User: The target is a glutathione peroxidase from Bacillales, and the binder is a 63-residue minibinder.

Target sequence: MKHTFYDLSAQDADGDHFQMNELEGKVVLIVNTASECGFNSQLNELEKLYKKYNDIGLEILAFPSNNFMNQEPCSATEARDAYSSQHGVSYKVMEKTDVKGEHIHPLFKYLTEGKSGLITNSIKWNFTKFLVTREGKVVKRYPPQKSPLDIEEDVKKYLAG

Starting binder sequence: NLIDEIISALEAMKRFLFDILLMLQEEQRERGGDSEEVDREAEIVLEMLDILQEMYDYYKAQQ

Computed backbone of the complex, before any changes:
């Protein structure tokens, strides 16, 4: 069965093309991030999940975004370097991306259509998270204040299935 | 000018609301991570931030 998620693409931090179908068979956690946000400790928490579960099929895609209070002002490569040096990040950092508004990236348009929380479809702040199954089905959205470590049980569930 | 003042006020309000969201995140951690009351409060704050972001985007486009 073909899933629309796998038809999408984005660029990584270096500007190289990344097709989502490269992630077939993986559980994927997609997060809009910002280096200067007060939630930036979540970058470390995501790394803890990545180290623990990457070998059995977890991938994490961090999309730096400047849409909320200009908290990600630098280039994607500068963001990746800061995430690595300041937060120990080793998971994939993608291109700097618009996650709302007129110029919303097609991936985030897909993620926010019909999969929103009870109040709105749009991403409301930095560190909104989306969980995608090994078959490419988007199954969960987590609000900014939800700690990555608190979604560990969901990650384990979908890795098993 | 007035637009700059409005943008500055919106930035201050958004920062204030984000500080509330941080306090709610900490309260949820202290309660074990599943308080429905804290979740409802956080949803209200996020909706307020969303409204303020729309206003901010509107006025930034006027610069």
């Amino acid at each position: 069965m073909k899933h629309t998620f796998y038809d999408l693409s984005a660029q990584d931090a270096d500007g190289d093309h990344f097709q989502m179908n490269e992630l077939e068979g993986k559980v994927v956690l997609i997060v809009n991030t910002a280096s200067e946000c007060g939630f930036n400790s979540q970058l470390n928490e995501l790394e803890k999940l990545y180290k623990k579960y990457n070998d059995i099929g977890l991938e994490i895609l961090a999309f730096p975004s400047n849409n909320f209070m200009n908290q990600e002002p630098c280039s994607a490569t500068e963001a990746r370097d800061a995430y690595s040096s300041q937060h120990g990040v080793s998971y994939k950092v993608m291109e700097k991306t618009d996650v709302k508004g007129e110029h919303i990236h097609p991936l985030f348009k897909y993620l926010t259509e019909g999969k929103s929380g009870l109040i709105t479809n749009s991403i409301k702040w930095n560190f909104t998270k989306f969980l995608v199954t090994r078959e490419g089905k988007v199954v969960k959205r987590y609000p900014p204040q939800k700690s990555p470590l608190d979604i560990e049980e969901d990650v384990k569930k979908y890795l098993a299935g | 000018n007035l637009i700059d003042e409005i943008i500055s006020a919106l930035e201050a309000m958004k920062r204030f609301l984000f500080d509330i969201l941080l306090m709610l995140q900490e309260e949820q951690r202290e309660r074990g991570g599943d308080s429905e009351e804290v979740d409802r409060e956080a949803e209200i704050v996020l909706e307020m931030l969303d409204i303020l972001q729309e206003m901010y985007d509107y006025y930034k486009a006027q610069q």

What is the site on the target like?

Advisor: It is made almost entirely of loops: C37 to F39, N67 to Q71, K100, K124 and W125, and P143 to S147, with D150 on a helix. Every structure and change in binding described here is a computed prediction, not a measurement.

User: How would you describe the impact on binding of E to K at position 43 of the binder?

Advisor: Negative, the predictions say. This reverses a charge on helix 2, but neither the starting design nor the mutant can be placed reliably on the target, so contacts offer no explanation. The starting design remains the baseline, the best design so far.

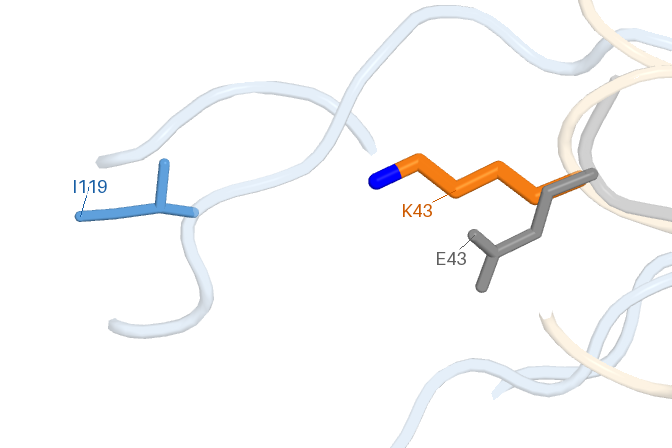
E to K at position 43, with the old side chain in gray, the new one in orange and target I119 in blue. In every panel, a dashed line is a polar contact in that particular model; the description keeps to bonds found in a majority of the models.

User: Does the mutant with R to I at position 15 bind better or less well than the baseline?

Advisor: Less well, as modelled. A long, positive side chain on helix 1 becomes branched and hydrophobic, and the binding mode stays uncertain. R15 is kept.

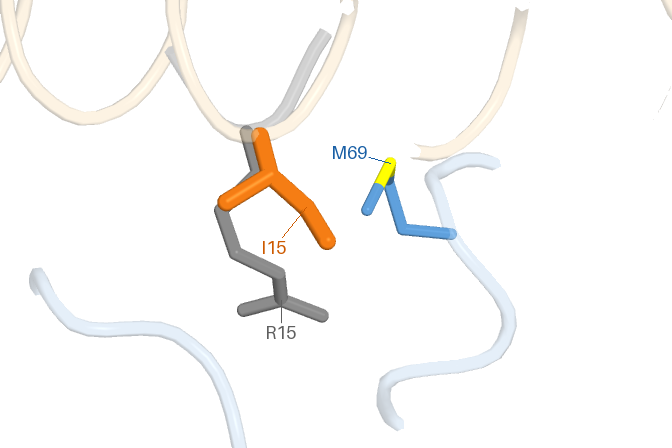
R to I at position 15, shown with target M69.

User: What's the verdict on L to R at position 46?

Advisor: Unfavourable, with weaker predicted binding. A charge replaces a hydrophobic side chain on helix 2. Without a dependable structure of either complex, the cause is unclear, and L46 stays.

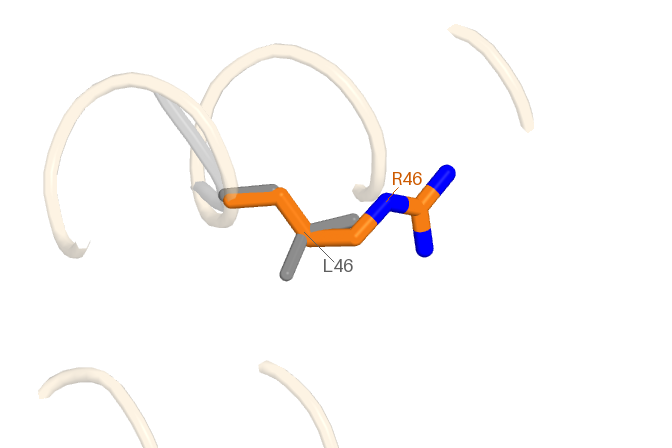
L to R at position 46, with the old binder laid onto the new pose and no target residue close enough to draw.

User: With L to F at position 21, is binding tightened or loosened?

Advisor: Loosened, going by the prediction. This helix 1 position stays hydrophobic but gains a bulky ring, and the binder still has no well-defined place on the target. The baseline keeps L21.

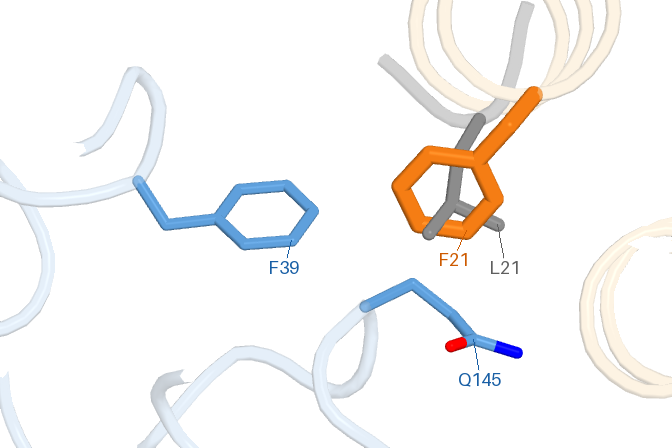
L to F at position 21, shown with target F39 and Q145.

User: Is E to R at position 43 good or bad news for binding?

Advisor: Bad news: predicted binding suffers. Both positive residues tried here fare worse than glutamate, which may reflect a charge preference, though the placement is too uncertain to identify a partner. E43 stays.

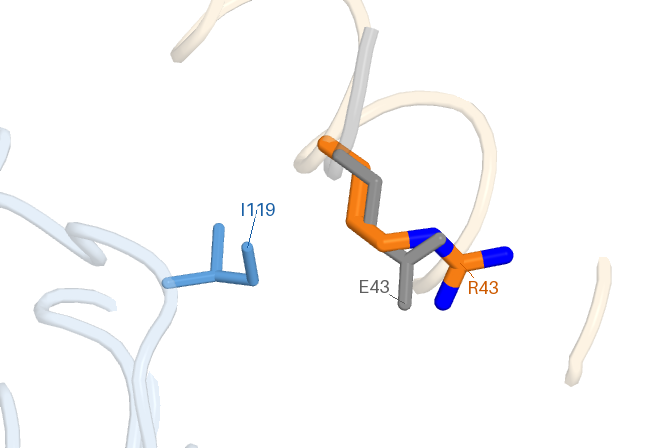
E to R at position 43, shown with target I119.

User: What impact does R to W at position 15 have?

Advisor: A negative one is expected. Like isoleucine, tryptophan removes the charge and adds hydrophobic surface without giving a convincing complex. There are no trustworthy contacts to interpret, and the baseline is unchanged.

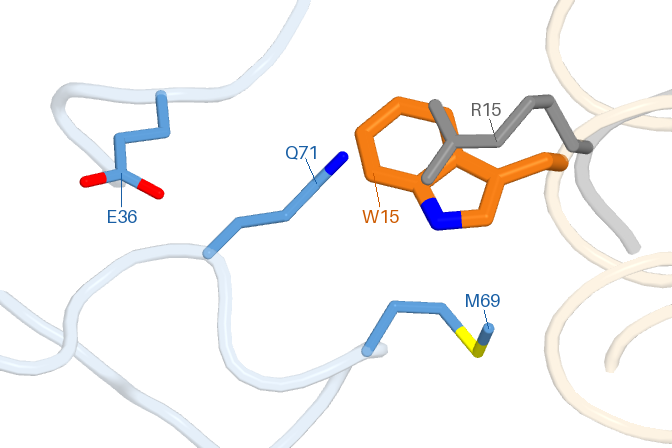
R to W at position 15, shown with target E36, M69 and Q71.

User: Does the mutant with Q to A at position 25 and Q to N at position 53 bind better or less well?

Advisor: It is predicted to bind better, and it becomes the baseline. The binder now has a defined position on the target. Its A25, on helix 1, rests against target Q145, while its N53, on helix 2, lies against target F68 and hydrogen bonds to the backbone of target K124. Shorter side chains may let the helices approach these loops, but neither mutation can be credited separately.

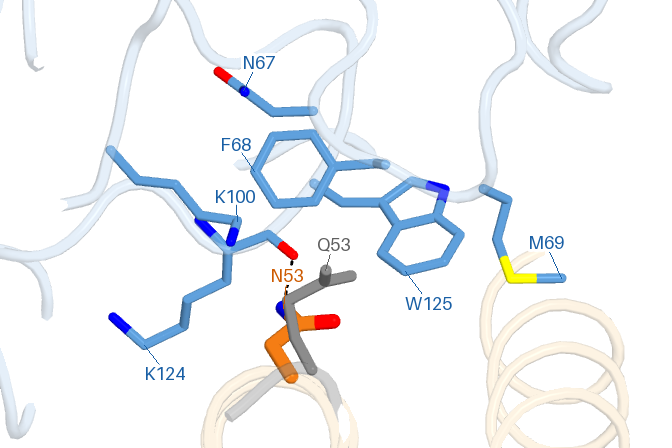
Q to N at position 53, shown with target N67, F68, M69, K100, K124 and W125.

User: What's the verdict on F to E at position 18?

Advisor: Favourable: modelled binding improves. On helix 1, the phenylalanine sits against target C37, G38, F39 and W125. The glutamate still touches W125 and forms hydrogen bonds to it and to the G38 backbone. A carboxylate can accept hydrogen bonds from NH groups, which plausibly suits this spot better than a nonpolar ring does.

Elsewhere, binder K14 gains a hydrogen bond to target Q71 and binder L52 meets target M69, while helix 2 loses some packing on target L118, I119 and K124. E18 is carried forward.

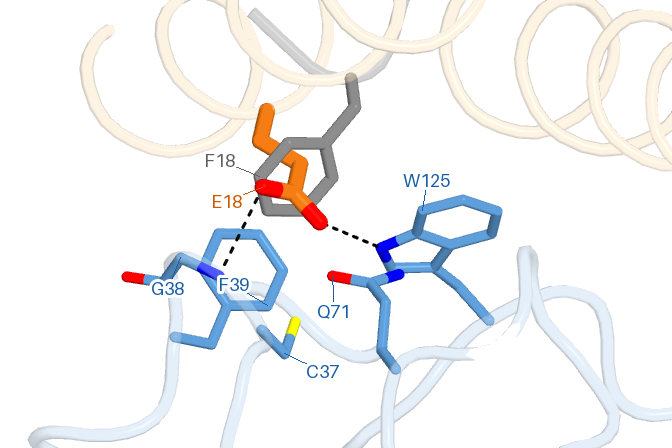
F to E at position 18, shown with target C37, G38, F39, Q71 and W125.

User: Does Q to L at position 28 tighten or loosen binding?

Advisor: It tightens it, by the look of the prediction. The glutamine on helix 1 makes no consistent contact, whereas leucine lies against target Q145 and K146. Those polar residues have hydrocarbon stems that leucine may be covering, extending the interface. Binder L22, A25 and R29 also gain contacts with target G38, F39 and S147, respectively. L28 joins the baseline.

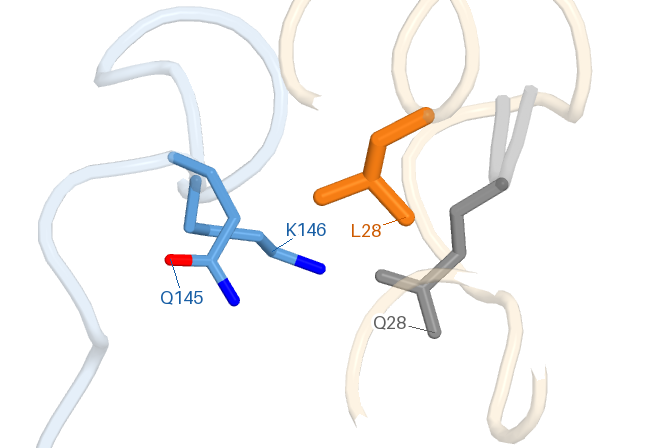
Q to L at position 28, shown with target Q145 and K146.

User: Is L to V at position 22 good or bad news?

Advisor: Bad news, as computed binding falls. Either residue on helix 1 touches target G38 and F39, so the visible differences lie elsewhere. Target Q71 hydrogen bonds to binder E18 instead of K14, and binder N53 and Y56 lose their packing on target M69 and N70. The shorter valine may shift how the binder sits. L22 stays.

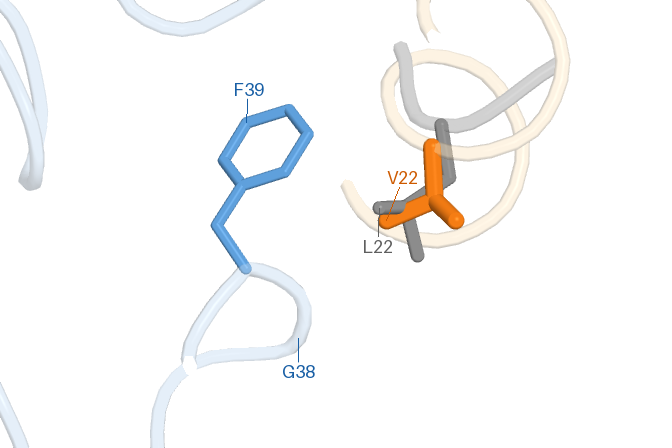
L to V at position 22, shown with target G38 and F39.

User: How would you describe the impact of L to V at position 22 together with E to D at position 47?

Advisor: Negative, according to the predictions. Binder V22 again touches target G38 and F39, and target Q71 again trades binder K14 for E18. On helix 2, D47 keeps glutamate's salt bridge to target K124 but not its packing. Valine is unfavourable alone, so it is the likelier cause. Neither mutation is kept.

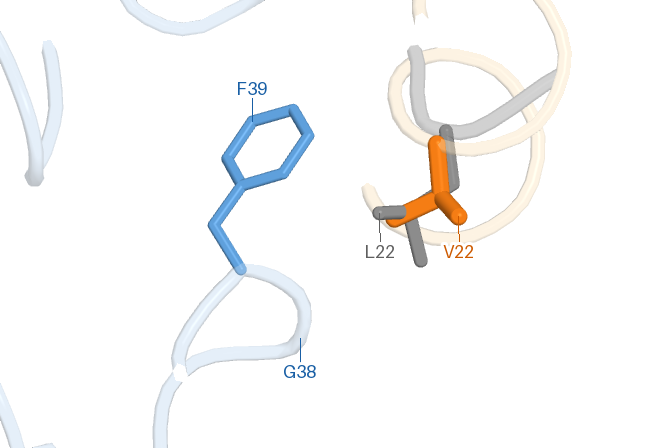
L to V at position 22 in the double mutant, shown with target G38 and F39.

User: With only E to D at position 47, does the mutant bind better or less well?

Advisor: About as well, as modelled. The shorter aspartate gives up packing on target K124 but preserves the salt bridge, suggesting that charge matters more here than length. This also points to valine as the double mutant's weakness. The baseline retains E47.

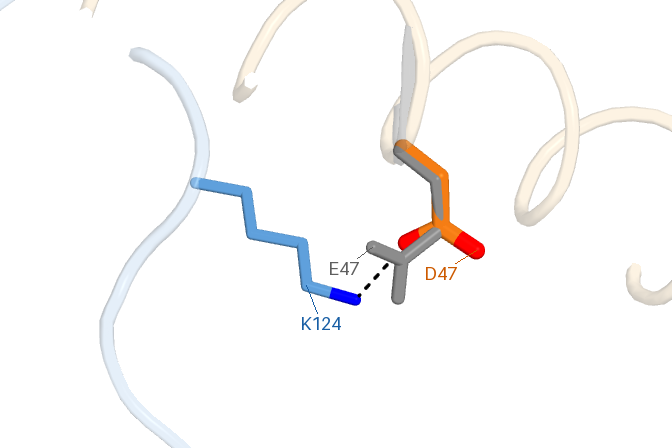
E to D at position 47, shown with target K124.

User: What's the verdict on D to M at position 39 with K to R at position 60?

Advisor: Unfavourable: binding is expected to weaken. Both sit on helix 2. Binder D39 hydrogen bonds to target Q145, whereas methionine only grazes target L118. Binder R60 reaches target N70, where the lysine has no stable partner. Helix 1 gains some contacts, but its L22, A25 and L28 lose theirs with target G38, F39 and Q145, respectively. This mutant cannot separate the two mutations, and both are dropped.

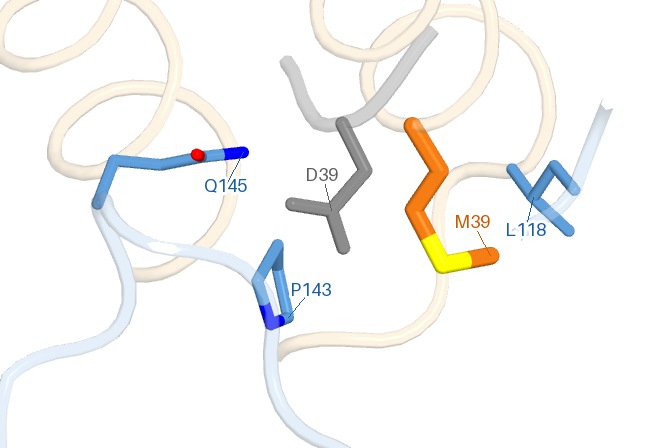
D to M at position 39 in the double mutant, shown with target L118, P143 and Q145.

User: With D to M at position 39 alone, is binding tightened or loosened?

Advisor: Loosened, in the prediction. The hydrogen bond to target Q145 disappears, and methionine finds no lasting contact. Binder L21 picks up target Q145, but binder A25 leaves target F39. Losing the polar link is a plausible cause, and D39 stays.

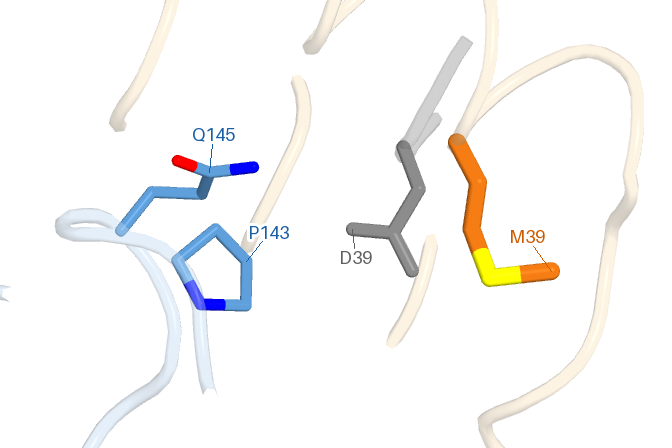
D to M at position 39, shown with target P143 and Q145.

User: Is K to L at position 14 good or bad news?

Advisor: Bad news for predicted binding. This helix 1 lysine does two jobs, lying against target M69 and W125 and hydrogen bonding to target Q71. Leucine keeps only the M69 contact, probably because it lacks the reach and the polar tip. Binder E18 takes over the bond to Q71, but among other shifts, binder L46 and L52 come away from target W125 and M69. K14 is kept.

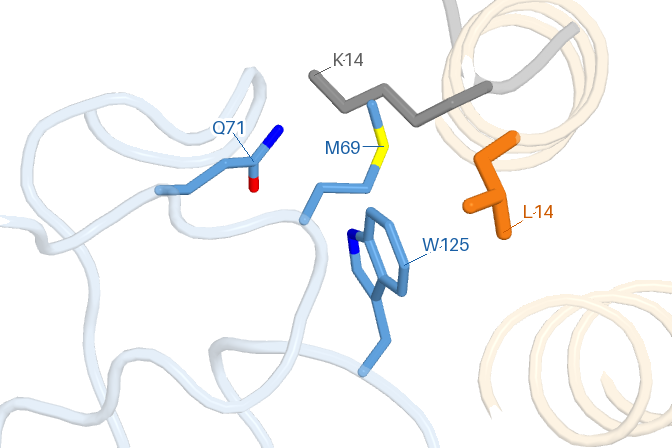
K to L at position 14, shown with target M69, Q71 and W125.

User: What is the impact of A to S at position 25 with D to Y at position 39?

Advisor: Negative, as computed. Binder S25 adds a hydrogen bond to the backbone of target Q145 but loses alanine's contact with target F39. Binder Y39 forfeits aspartate's bond to Q145 and finds no regular partner. Binder R29 gains a salt bridge to target E45 and a hydrogen bond to target S147, while binder L28 leaves target Q145 and K146. The new polar links apparently do not cover the losses, though each mutation's share is unknown. The baseline stands.

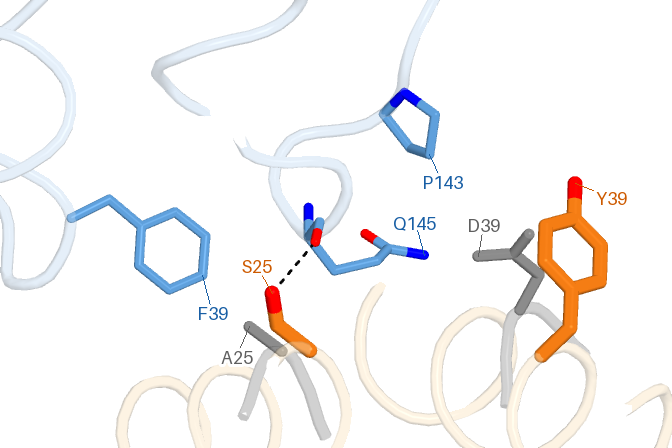
A to S at position 25 and D to Y at position 39, shown with target F39, P143 and Q145.

User: Does the mutant with L to M at position 46 bind better or less well?

Advisor: Less well, the predictions indicate. Leucine touches both target W125 and P144, and methionine only P144. Binder A25 and R29 also lose target F39 and S147. Leucine's branched shape may fit here better than a long, flexible chain, which is also consistent with the arginine result in the starting design. L46 stays.

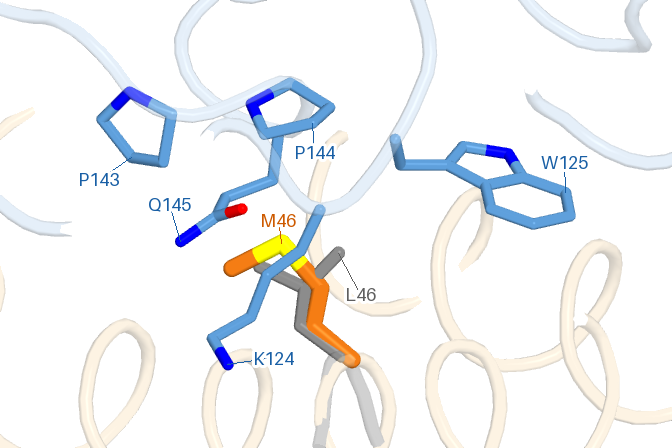
L to M at position 46, shown with target K124, W125, P143, P144 and Q145.

User: Which design is best overall?

Advisor: The one combining F to E at position 18, Q to A at position 25, Q to L at position 28 and Q to N at position 53. It is predicted to bind far better than the starting design, with a confidently modelled interface.

Final sequence: NLIDEIISALEAMKRFLEDILLMLAEELRERGGDSEEVDREAEIVLEMLDILNEMYDYYKAQQ

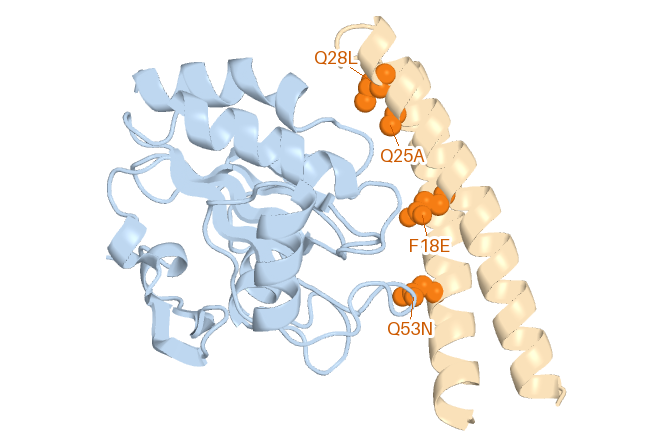
The whole final complex, with the target in pale blue, the binder in pale orange and the side chains that differ from the start as orange spheres.

User: What does this target want from a binder?

Advisor: On helix 1, the predictions favour polar anchors followed by nonpolar packing. Position 14 suits a long side chain with a hydrogen-bonding tip for target Q71, and position 18 an acceptor such as glutamate for target G38 and W125. Binder L21, L22 and the small A25 cover target F39, and binder L28 extends the contact to target Q145 and K146.

On helix 2, they favour a hydrogen-bonding aspartate at 39 for target Q145, leucine at 46 against target W125 and P144, and acidic residues at 43 and 47 for salt bridges to target K124, with either acid serving at 47. In the final model, binder N53 hydrogen bonds to the backbone of target N67 and M69. Binder L49, L52 and Y56 add packing and binder D57 pairs with target K100, though no mutant tests these four.

The predictions disfavour hydrophobic replacements for binder K14 or D39, valine at 22 and methionine at 46. With less structural support, they also argue against positive charge at 43 or 46, phenylalanine at 21, and isoleucine or tryptophan at 15. Overall, they favour keeping hydrogen bonds to the target's loops and fitting nonpolar side chains closely around them.